The binder covers a patch of 6-pyruvoyl tetrahydrobiopterin synthase made of short stretches of strand, the loops around them and a few charged residues on helices.

Target sequence: MAGSSESSSAAERIGYITRVQSFSACHRLHSIHLSDEENKSVYGKCNNPNGHGHNYKVEVTVRGKIDRCTGMVMNLTDLKKAIEEVIMTPLDHRNLDKDVPYFSSVASTTENLAVYIWDHMVKALPPNLLYEIKIYETDKNVVIYRGE

Starting minibinder, 69 residues: GEEELKEELMKEIKEIVEKEKSVEIATKIHKLLEFLYYANGGNHFLFDLYVQSFNLLNQIFYDDYGYLQ

Structure prediction before any mutation:
């Protein structure tokens, strides 16, 4: 009876927590795998060699059991620290293409930015917790990546 | 302070670009800010001016509603 309540749905309750982080970066959409003409055709205005900037908003979502003792999915201080190390330190106030080595050979699309952030966050967090990276490039342009 | 100075500088830049309505002037301002950003070790204050000058150029001379990726 008491033991059955501890093995109940409360022990198996799943929570999703999201921490939101904004950062600023600039970039140019350009692929080393395309000719100059193809780059202009595919990316249009975004291929402008002067570049352009975004105020990105990133939602990092983790998913896991709500610990019965702490009431937490994970320690939010650890999530904050991981976001600082993975997102803010390397990306904030940077030219993605010039200042972030990964983007010297990978086009800095929002999709590839989401993959970059996922790959580094998954290494910085406990296993099996990272659920979703969601990036607002603008109010209207949003990318979701779930590690697939 | 620094945030107030940044806001005043962007206000001045915007007034110049909007008064002149010249993409050439806006581009020169952007290039100058880019140069200053890198010459000063990637300074965050200069980064904000550098990026905002390009966003301003796009808003005035191009459609900026999510067109830029």
């Amino acid at each position: 009876m008491a033991g059955s309540s501890e093995s109940s749905s409360a022990a198996e309750r799943i929570g999703y927590i999201t921490r939101v982080q904004s950062f600023s970066a600039c970039h140019r959409l350009h692929s080393i795998h395309l000719s100059d003409e193809e780059n202009k055709s595919v990316y249009g205005k975004c291929n402008n060699p002067n570049g352009h900037g975004h105020n990105y908003k990133v939602e990092v979502t983790v998913r896991g059991k709500i610990d019965r003792c702490t009431g937490m999915v994970m320690n939010l201080t650890d999530l904050k620290k991981a976001i600082e190390e993975v997102i803010m330190t390397p990306l904030d106030h940077r030219n993605l293409d010039k200042d972030v080595p990964y983007f010297s050979s990978v086009a800095s699309t929002t999709e590839n930015l989401a993959v970059y952030i996922w790959d580094h966050m998954v290494k910085a967090l406990p296993p099996n917790l990272l659920y979703e990276i969601k990036i607002y490039e603008t109010d209207k342009n949003v990318v979701i990546y779930r590690g697939e | 302070g620094e945030e107030e100075l940044k806001e005043e500088l962007m206000k001045e830049i915007k007034e110049i670009v909007e008064k002149e309505k010249s993409v050439e002037i806006a581009t020169k301002i952007h290039k100058l800010l880019e140069f200053l950003y890198y010459a000063n070790g990637g300074n965050h204050f200069l980064f904000d001016l550098y990026v905002q000058s390009f966003n301003l150029l796009n808003q005035i001379f191009y459609d900026d509603y999510g067109y830029l990726q």

All structures and binding outcomes here are computed, and none is measured. Each mutant is built on the running best, which begins as the starting design.

## His44 to Leu

The binder's His44, in helix 3, becomes Leu. The starting design has no reliable placement on the target, so the histidine's contacts are unknown. The mutation makes predicted binding weaker and is dropped. The mutant cannot be placed either, so no contact explains the loss.

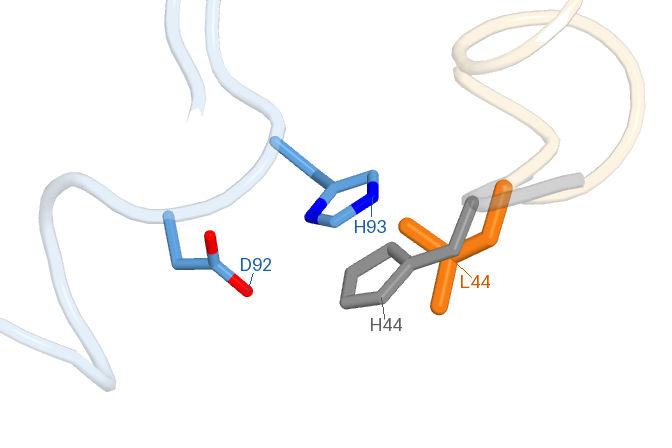
His44 (gray) to Leu (orange), with the target's Asp92 and His93 in blue. Throughout, dashed lines are the polar contacts of just the one model drawn; the text counts only contacts that most of the models share.

## Phe47 to Leu

Phe47, also in helix 3 and without assignable contacts, becomes Leu. Judged against the running best, the mutant's modelled hold is looser, so Phe stays. The pose remains uncertain, though a smaller, nonaromatic side chain may offer less packing surface.

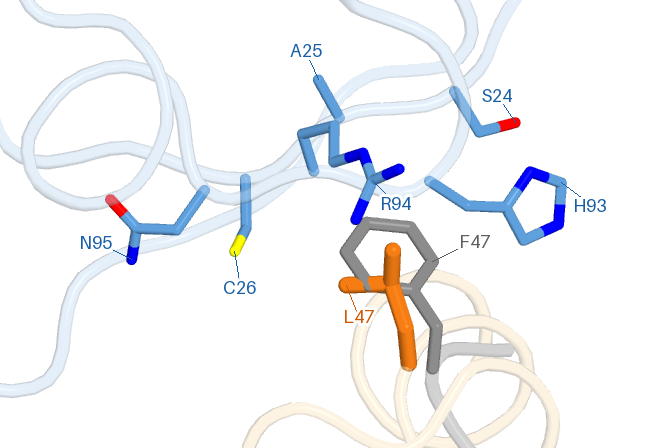
Phe47 to Leu, with the target's Ser24 to Cys26 and His93 to Asn95.

## Lys31 to Gln

Lys31 in helix 2, whose partners are likewise unknown, becomes Gln. Introducing this mutation leaves predicted affinity about unchanged. Removing the charge does not settle the binder into a position, and Lys stays.

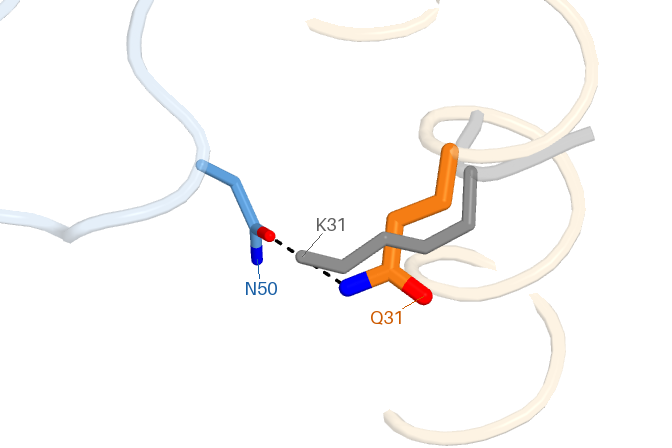
Lys31 to Gln, with the target's Asn50.

## Gly42 to Lys

Gly42, a loop residue with no side chain to offer, becomes Lys. Against the running best, the mutant likely wins on predicted binding, and it is carried forward. The binder now has a well-defined pose, with Lys42 lying against the target's Arg94 and Asp99 and forming a salt bridge to the latter. Reaching Asp99 with a long polar side chain probably outweighs the like charge of Arg94.

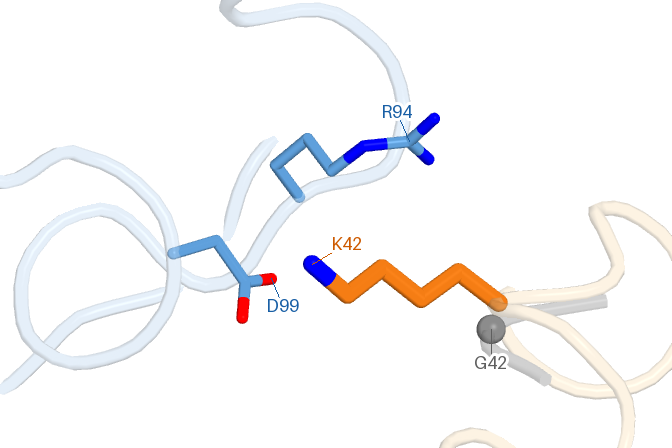
Gly42 to Lys, with the target's Arg94 and Asp99.

## Phe54 to Met

Phe54 in helix 3, which rests on the target's Cys26, Asn50, Gly51 and His52, becomes Met. The modelled interface is plausibly far more stable, and Met54 joins Lys42 in the running best. Met keeps all those contacts except Asn50. The binder's Asn58 gains a hydrogen bond to the target backbone at Gly51, while its His30 loses one at Asn50. A flexible side chain may fit this surface better than a rigid ring.

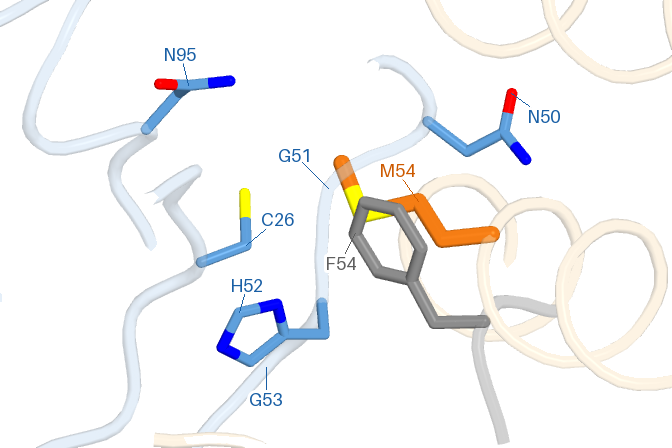
Phe54 to Met, with the target's Cys26, Asn50 to Gly53, and Asn95.

## Lys42 to Asn

Lys42, which touches the target's Arg94 and pairs with Asp99, becomes Asn. Relative to the running best, the computed interaction is weaker, so Lys stays. Asn still touches Arg94 but loses the backbone hydrogen bond to it and all contact with Asp99. It is probably too short to span the gap.

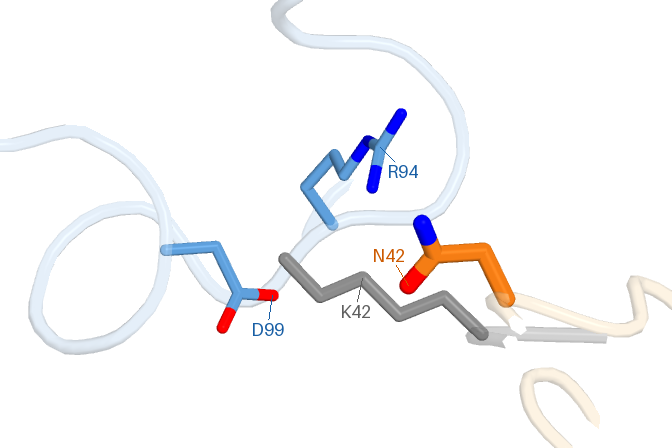
Lys42 to Asn, with the target's Arg94 and Asp99.

## Asp64 to Ala

Asp64, a loop residue that only grazes the target's Lys45, becomes Ala. The mutation makes predicted binding weaker and is not kept. Ala has no lasting contact, and the binder's Tyr62 leaves the target's Asn48. Lost attraction to Lys45 may matter, but so faint a contact explains little.

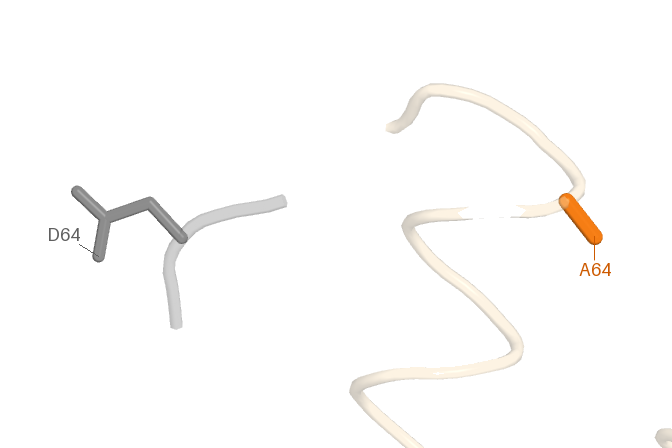
Asp64 to Ala, with the old binder laid onto the new pose and no target residue near enough to draw.

## Phe47 to Trp and Asn58 to Tyr

In helix 3, Phe47 becomes Trp and Asn58 becomes Tyr. Phe47 sits against the target's Ser24, Ala25, Cys26, His93 and Arg94, while Asn58 touches the target's Asn48 and bonds to the Gly51 backbone. The mutant's modelled hold is far looser, and both mutations are dropped.

Trp keeps the same neighbours and adds a hydrogen bond to Ser24. Tyr bonds to the target's Asn48 and Lys45 backbone. Elsewhere in the binder, Asp64 gains a salt bridge, while Lys42 and Tyr62 lose packing. The larger rings may crowd the interface despite the new bonds, but their separate effects are unknown.

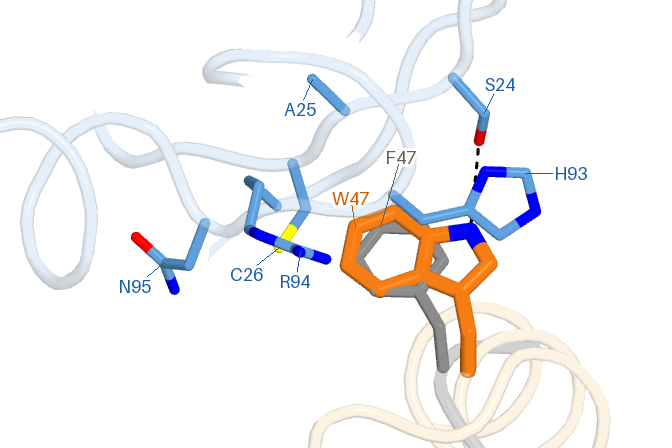
Phe47 to Trp, with the target's Ser24 to Cys26 and His93 to Asn95.

## Phe47 to Gln

Phe47, spanning the target's Cys26 strand and His93 loop, becomes Gln. Introducing this mutation greatly decreases predicted affinity, so Phe stays. The binder can no longer be placed reliably. A polar amide probably cannot replace the ring's broad nonpolar face.

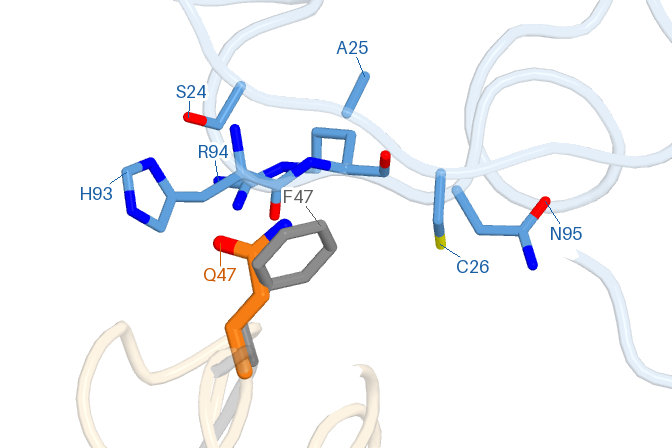
Phe47 to Gln, laid onto the earlier design's pose, with the target's Ser24 to Cys26 and His93 to Asn95.

## Tyr37 to Arg and Phe47 to Arg

Arg replaces both Tyr37 in helix 2, which hydrogen-bonds to the target's His93 backbone, and Phe47, which lies against His93 and its neighbours. The pair likely loses heavily on predicted binding and is discarded. Again no dependable pose emerges. Lost aromatic packing and added positive charge near the target's Arg94 could both contribute.

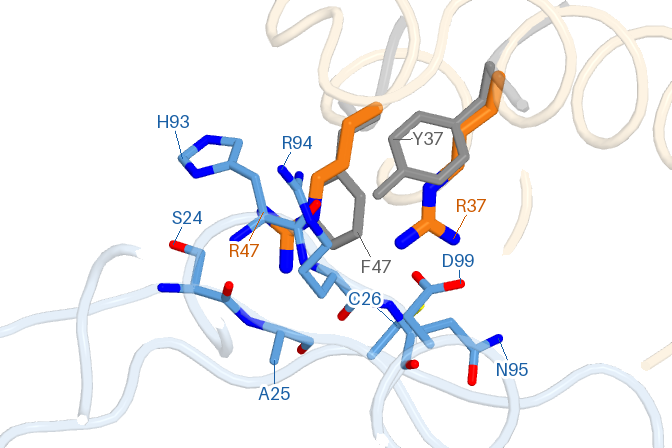
Phe47 to Arg and Tyr37 to Arg, laid onto the earlier design's pose, with target residues including Cys26, His93, Arg94 and Asp99.

## Tyr62 to Ala

Tyr62, a loop residue resting on the target's Asn48, becomes Ala. The modelled interface is plausibly as stable as before, and the running best is unchanged. Ala makes no persistent contact, but the binder's Tyr67, Leu68 and Gln69 reach the target's Thr138, His54 and Leu29, respectively. Either the ring matters little or the tail compensates.

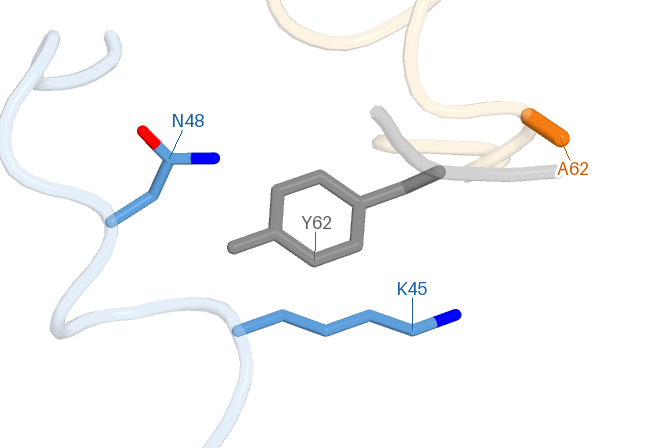
Tyr62 to Ala, with the target's Lys45 and Asn48.

## Lys42 to Gln and Leu57 to Ser

Lys42, partner of the target's Asp99, becomes Gln, and Leu57 in helix 3, which leans on the target's Asn50, becomes Ser. The computed interaction is neither clearly stronger nor weaker, and the pair is not kept. Gln touches the target's Arg94 and hydrogen-bonds to Asp99, suggesting that reach matters more than charge. Ser only brushes Asn50, which the binder's Met54 now contacts.

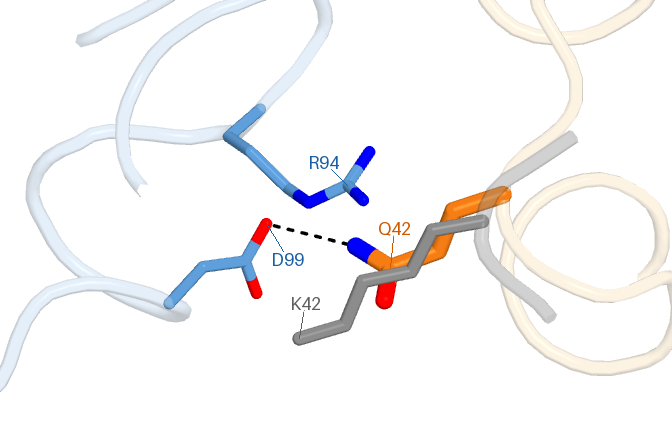
Lys42 to Gln, with the target's Arg94 and Asp99.

## Asp48 to Ser

Asp48 in helix 3, in marginal contact with the target's His93, becomes Ser. The mutation makes predicted binding weaker, so Asp stays. Ser finds no consistent partner. A carboxylate may suit the nearby histidine, though the contact is too slight to establish this.

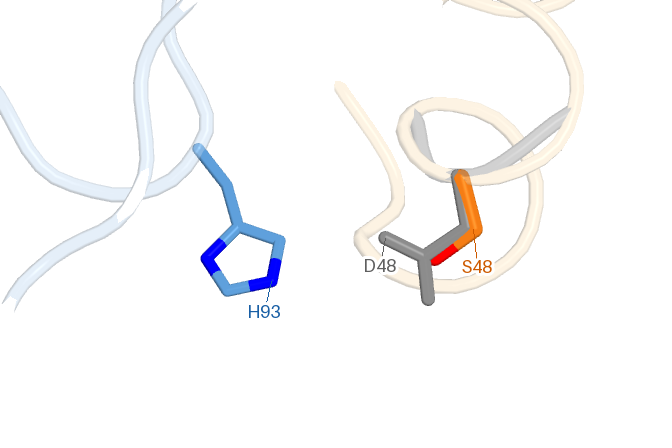
Asp48 to Ser, with the target's His93.

## His30 to Val and Tyr67 to Asn

His30 in helix 2, which skims the target's Asn50, becomes Val, and Tyr67, a loop residue with no regular partner, becomes Asn. The mutant's modelled hold is firmer, and both mutations enter the running best.

Val still only skims Asn50, while Asn67 hydrogen-bonds to the target's Lys40. The binder's Thr27 gains packing and a hydrogen bond with Asn50, and its Val51 meets the target's Gly53. These gains may outweigh some lost Lys42 packing and the lost bond from Asn58 to the target's Gly51. Neither mutation can be credited alone.

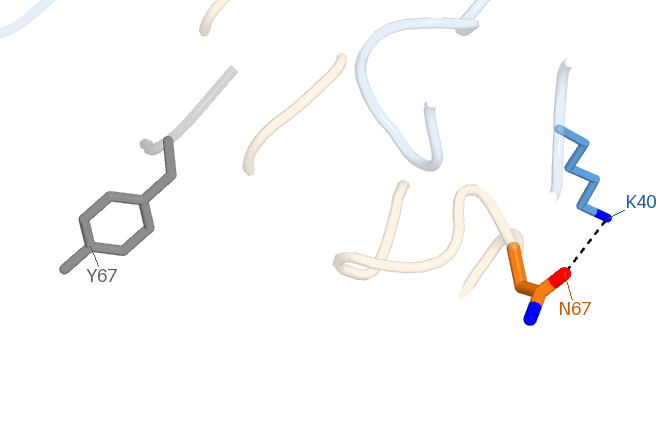
Tyr67 to Asn, with the old binder laid onto the new pose and the target's Lys40 drawn.

## Lys42 to Arg and Tyr65 to Asp

Lys42, still paired with the target's Asp99, becomes Arg. Loop residue Tyr65, lightly touching the target's Lys40, Gly44 and Lys45, becomes Asp. The mutant likely ties on predicted binding and is not adopted. Both new residues reproduce the old contacts, consistent with position 42 accepting several long polar side chains.

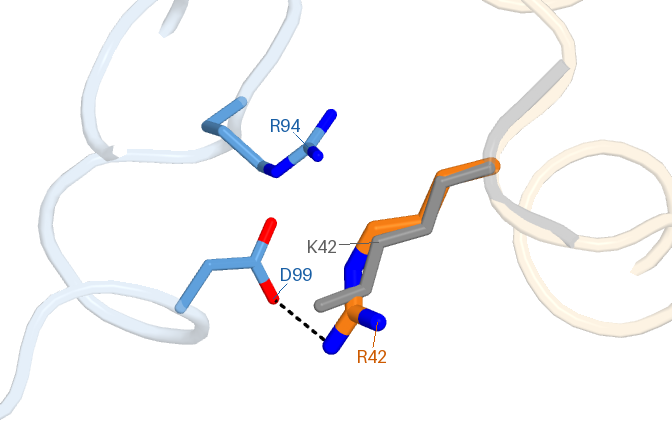
Lys42 to Arg, with the target's Arg94 and Asp99.

## Tyr38 to Gln and Tyr62 to Asn

Tyr38 in helix 2, which lies against and hydrogen-bonds to the target's Asp99, becomes Gln. Tyr62, resting on the target's Asn48, becomes Asn. The modelled interface is plausibly less stable, so both tyrosines stay.

Gln keeps the hydrogen bond without the packing, and Asn shifts to the target's Lys45. The binder's Glu34 and Tyr37 gain contacts, but its Lys42 trades the salt bridge for packing and its Val51 leaves the target's Gly53. Rearrangement around Asp99 may be the cost, although the two mutations are not separated.

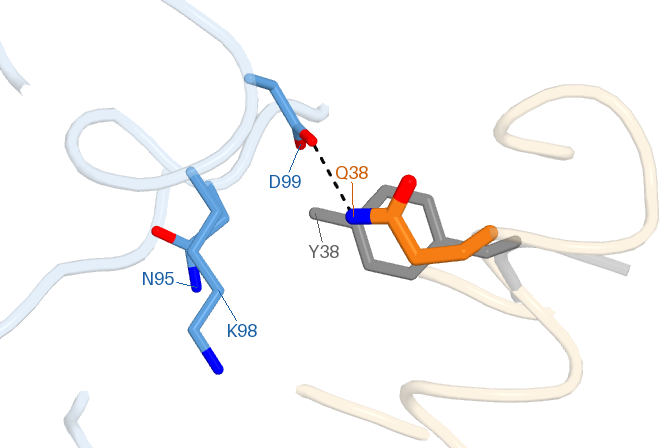
Tyr38 to Gln, with the target's Asn95, Lys98 and Asp99.

## The overall best and what the target wants

The best design carries Gly42 to Lys, Phe54 to Met, His30 to Val and Tyr67 to Asn. It is predicted to bind far better than the start, with a confidently modelled interface.

Final sequence: GEEELKEELMKEIKEIVEKEKSVEIATKIVKLLEFLYYANGKNHFLFDLYVQSMNLLNQIFYDDYGNLQ

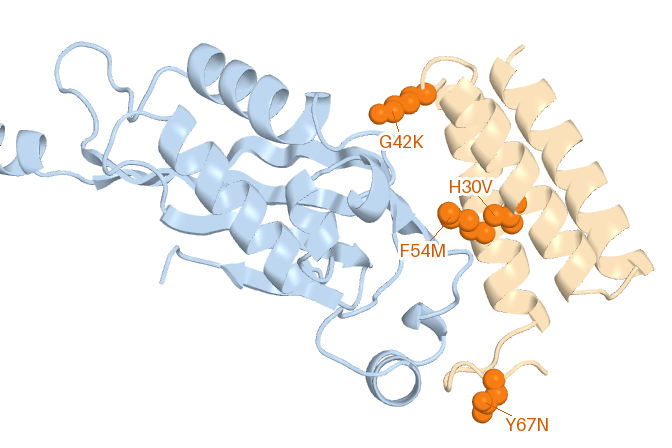
The final complex, with the target pale blue, the binder pale orange and side chains that differ from the start as orange spheres.

The predictions favor a nonpolar core on binder helix 3: Phe47 between the target's Cys26 strand and His93 loop, and flexible Met54 over the target's Cys26, Gly51 and His52. The binder's Tyr50 and Val51 also meet Cys26 but are untested. Position 42 is best served by a long polar side chain reaching the target's Asp99, with Lys, Arg and Gln all appearing acceptable, the last two in double mutants.

Around this core, the predictions favor keeping the binder's acidic Asp48 and Asp64, pairing Val30 with Asn67 and, less certainly, retaining Tyr37 and Tyr38. They disfavor Leu at 44, Gly or Asn at 42, Phe at 54, and every tested mutant that replaces Phe47.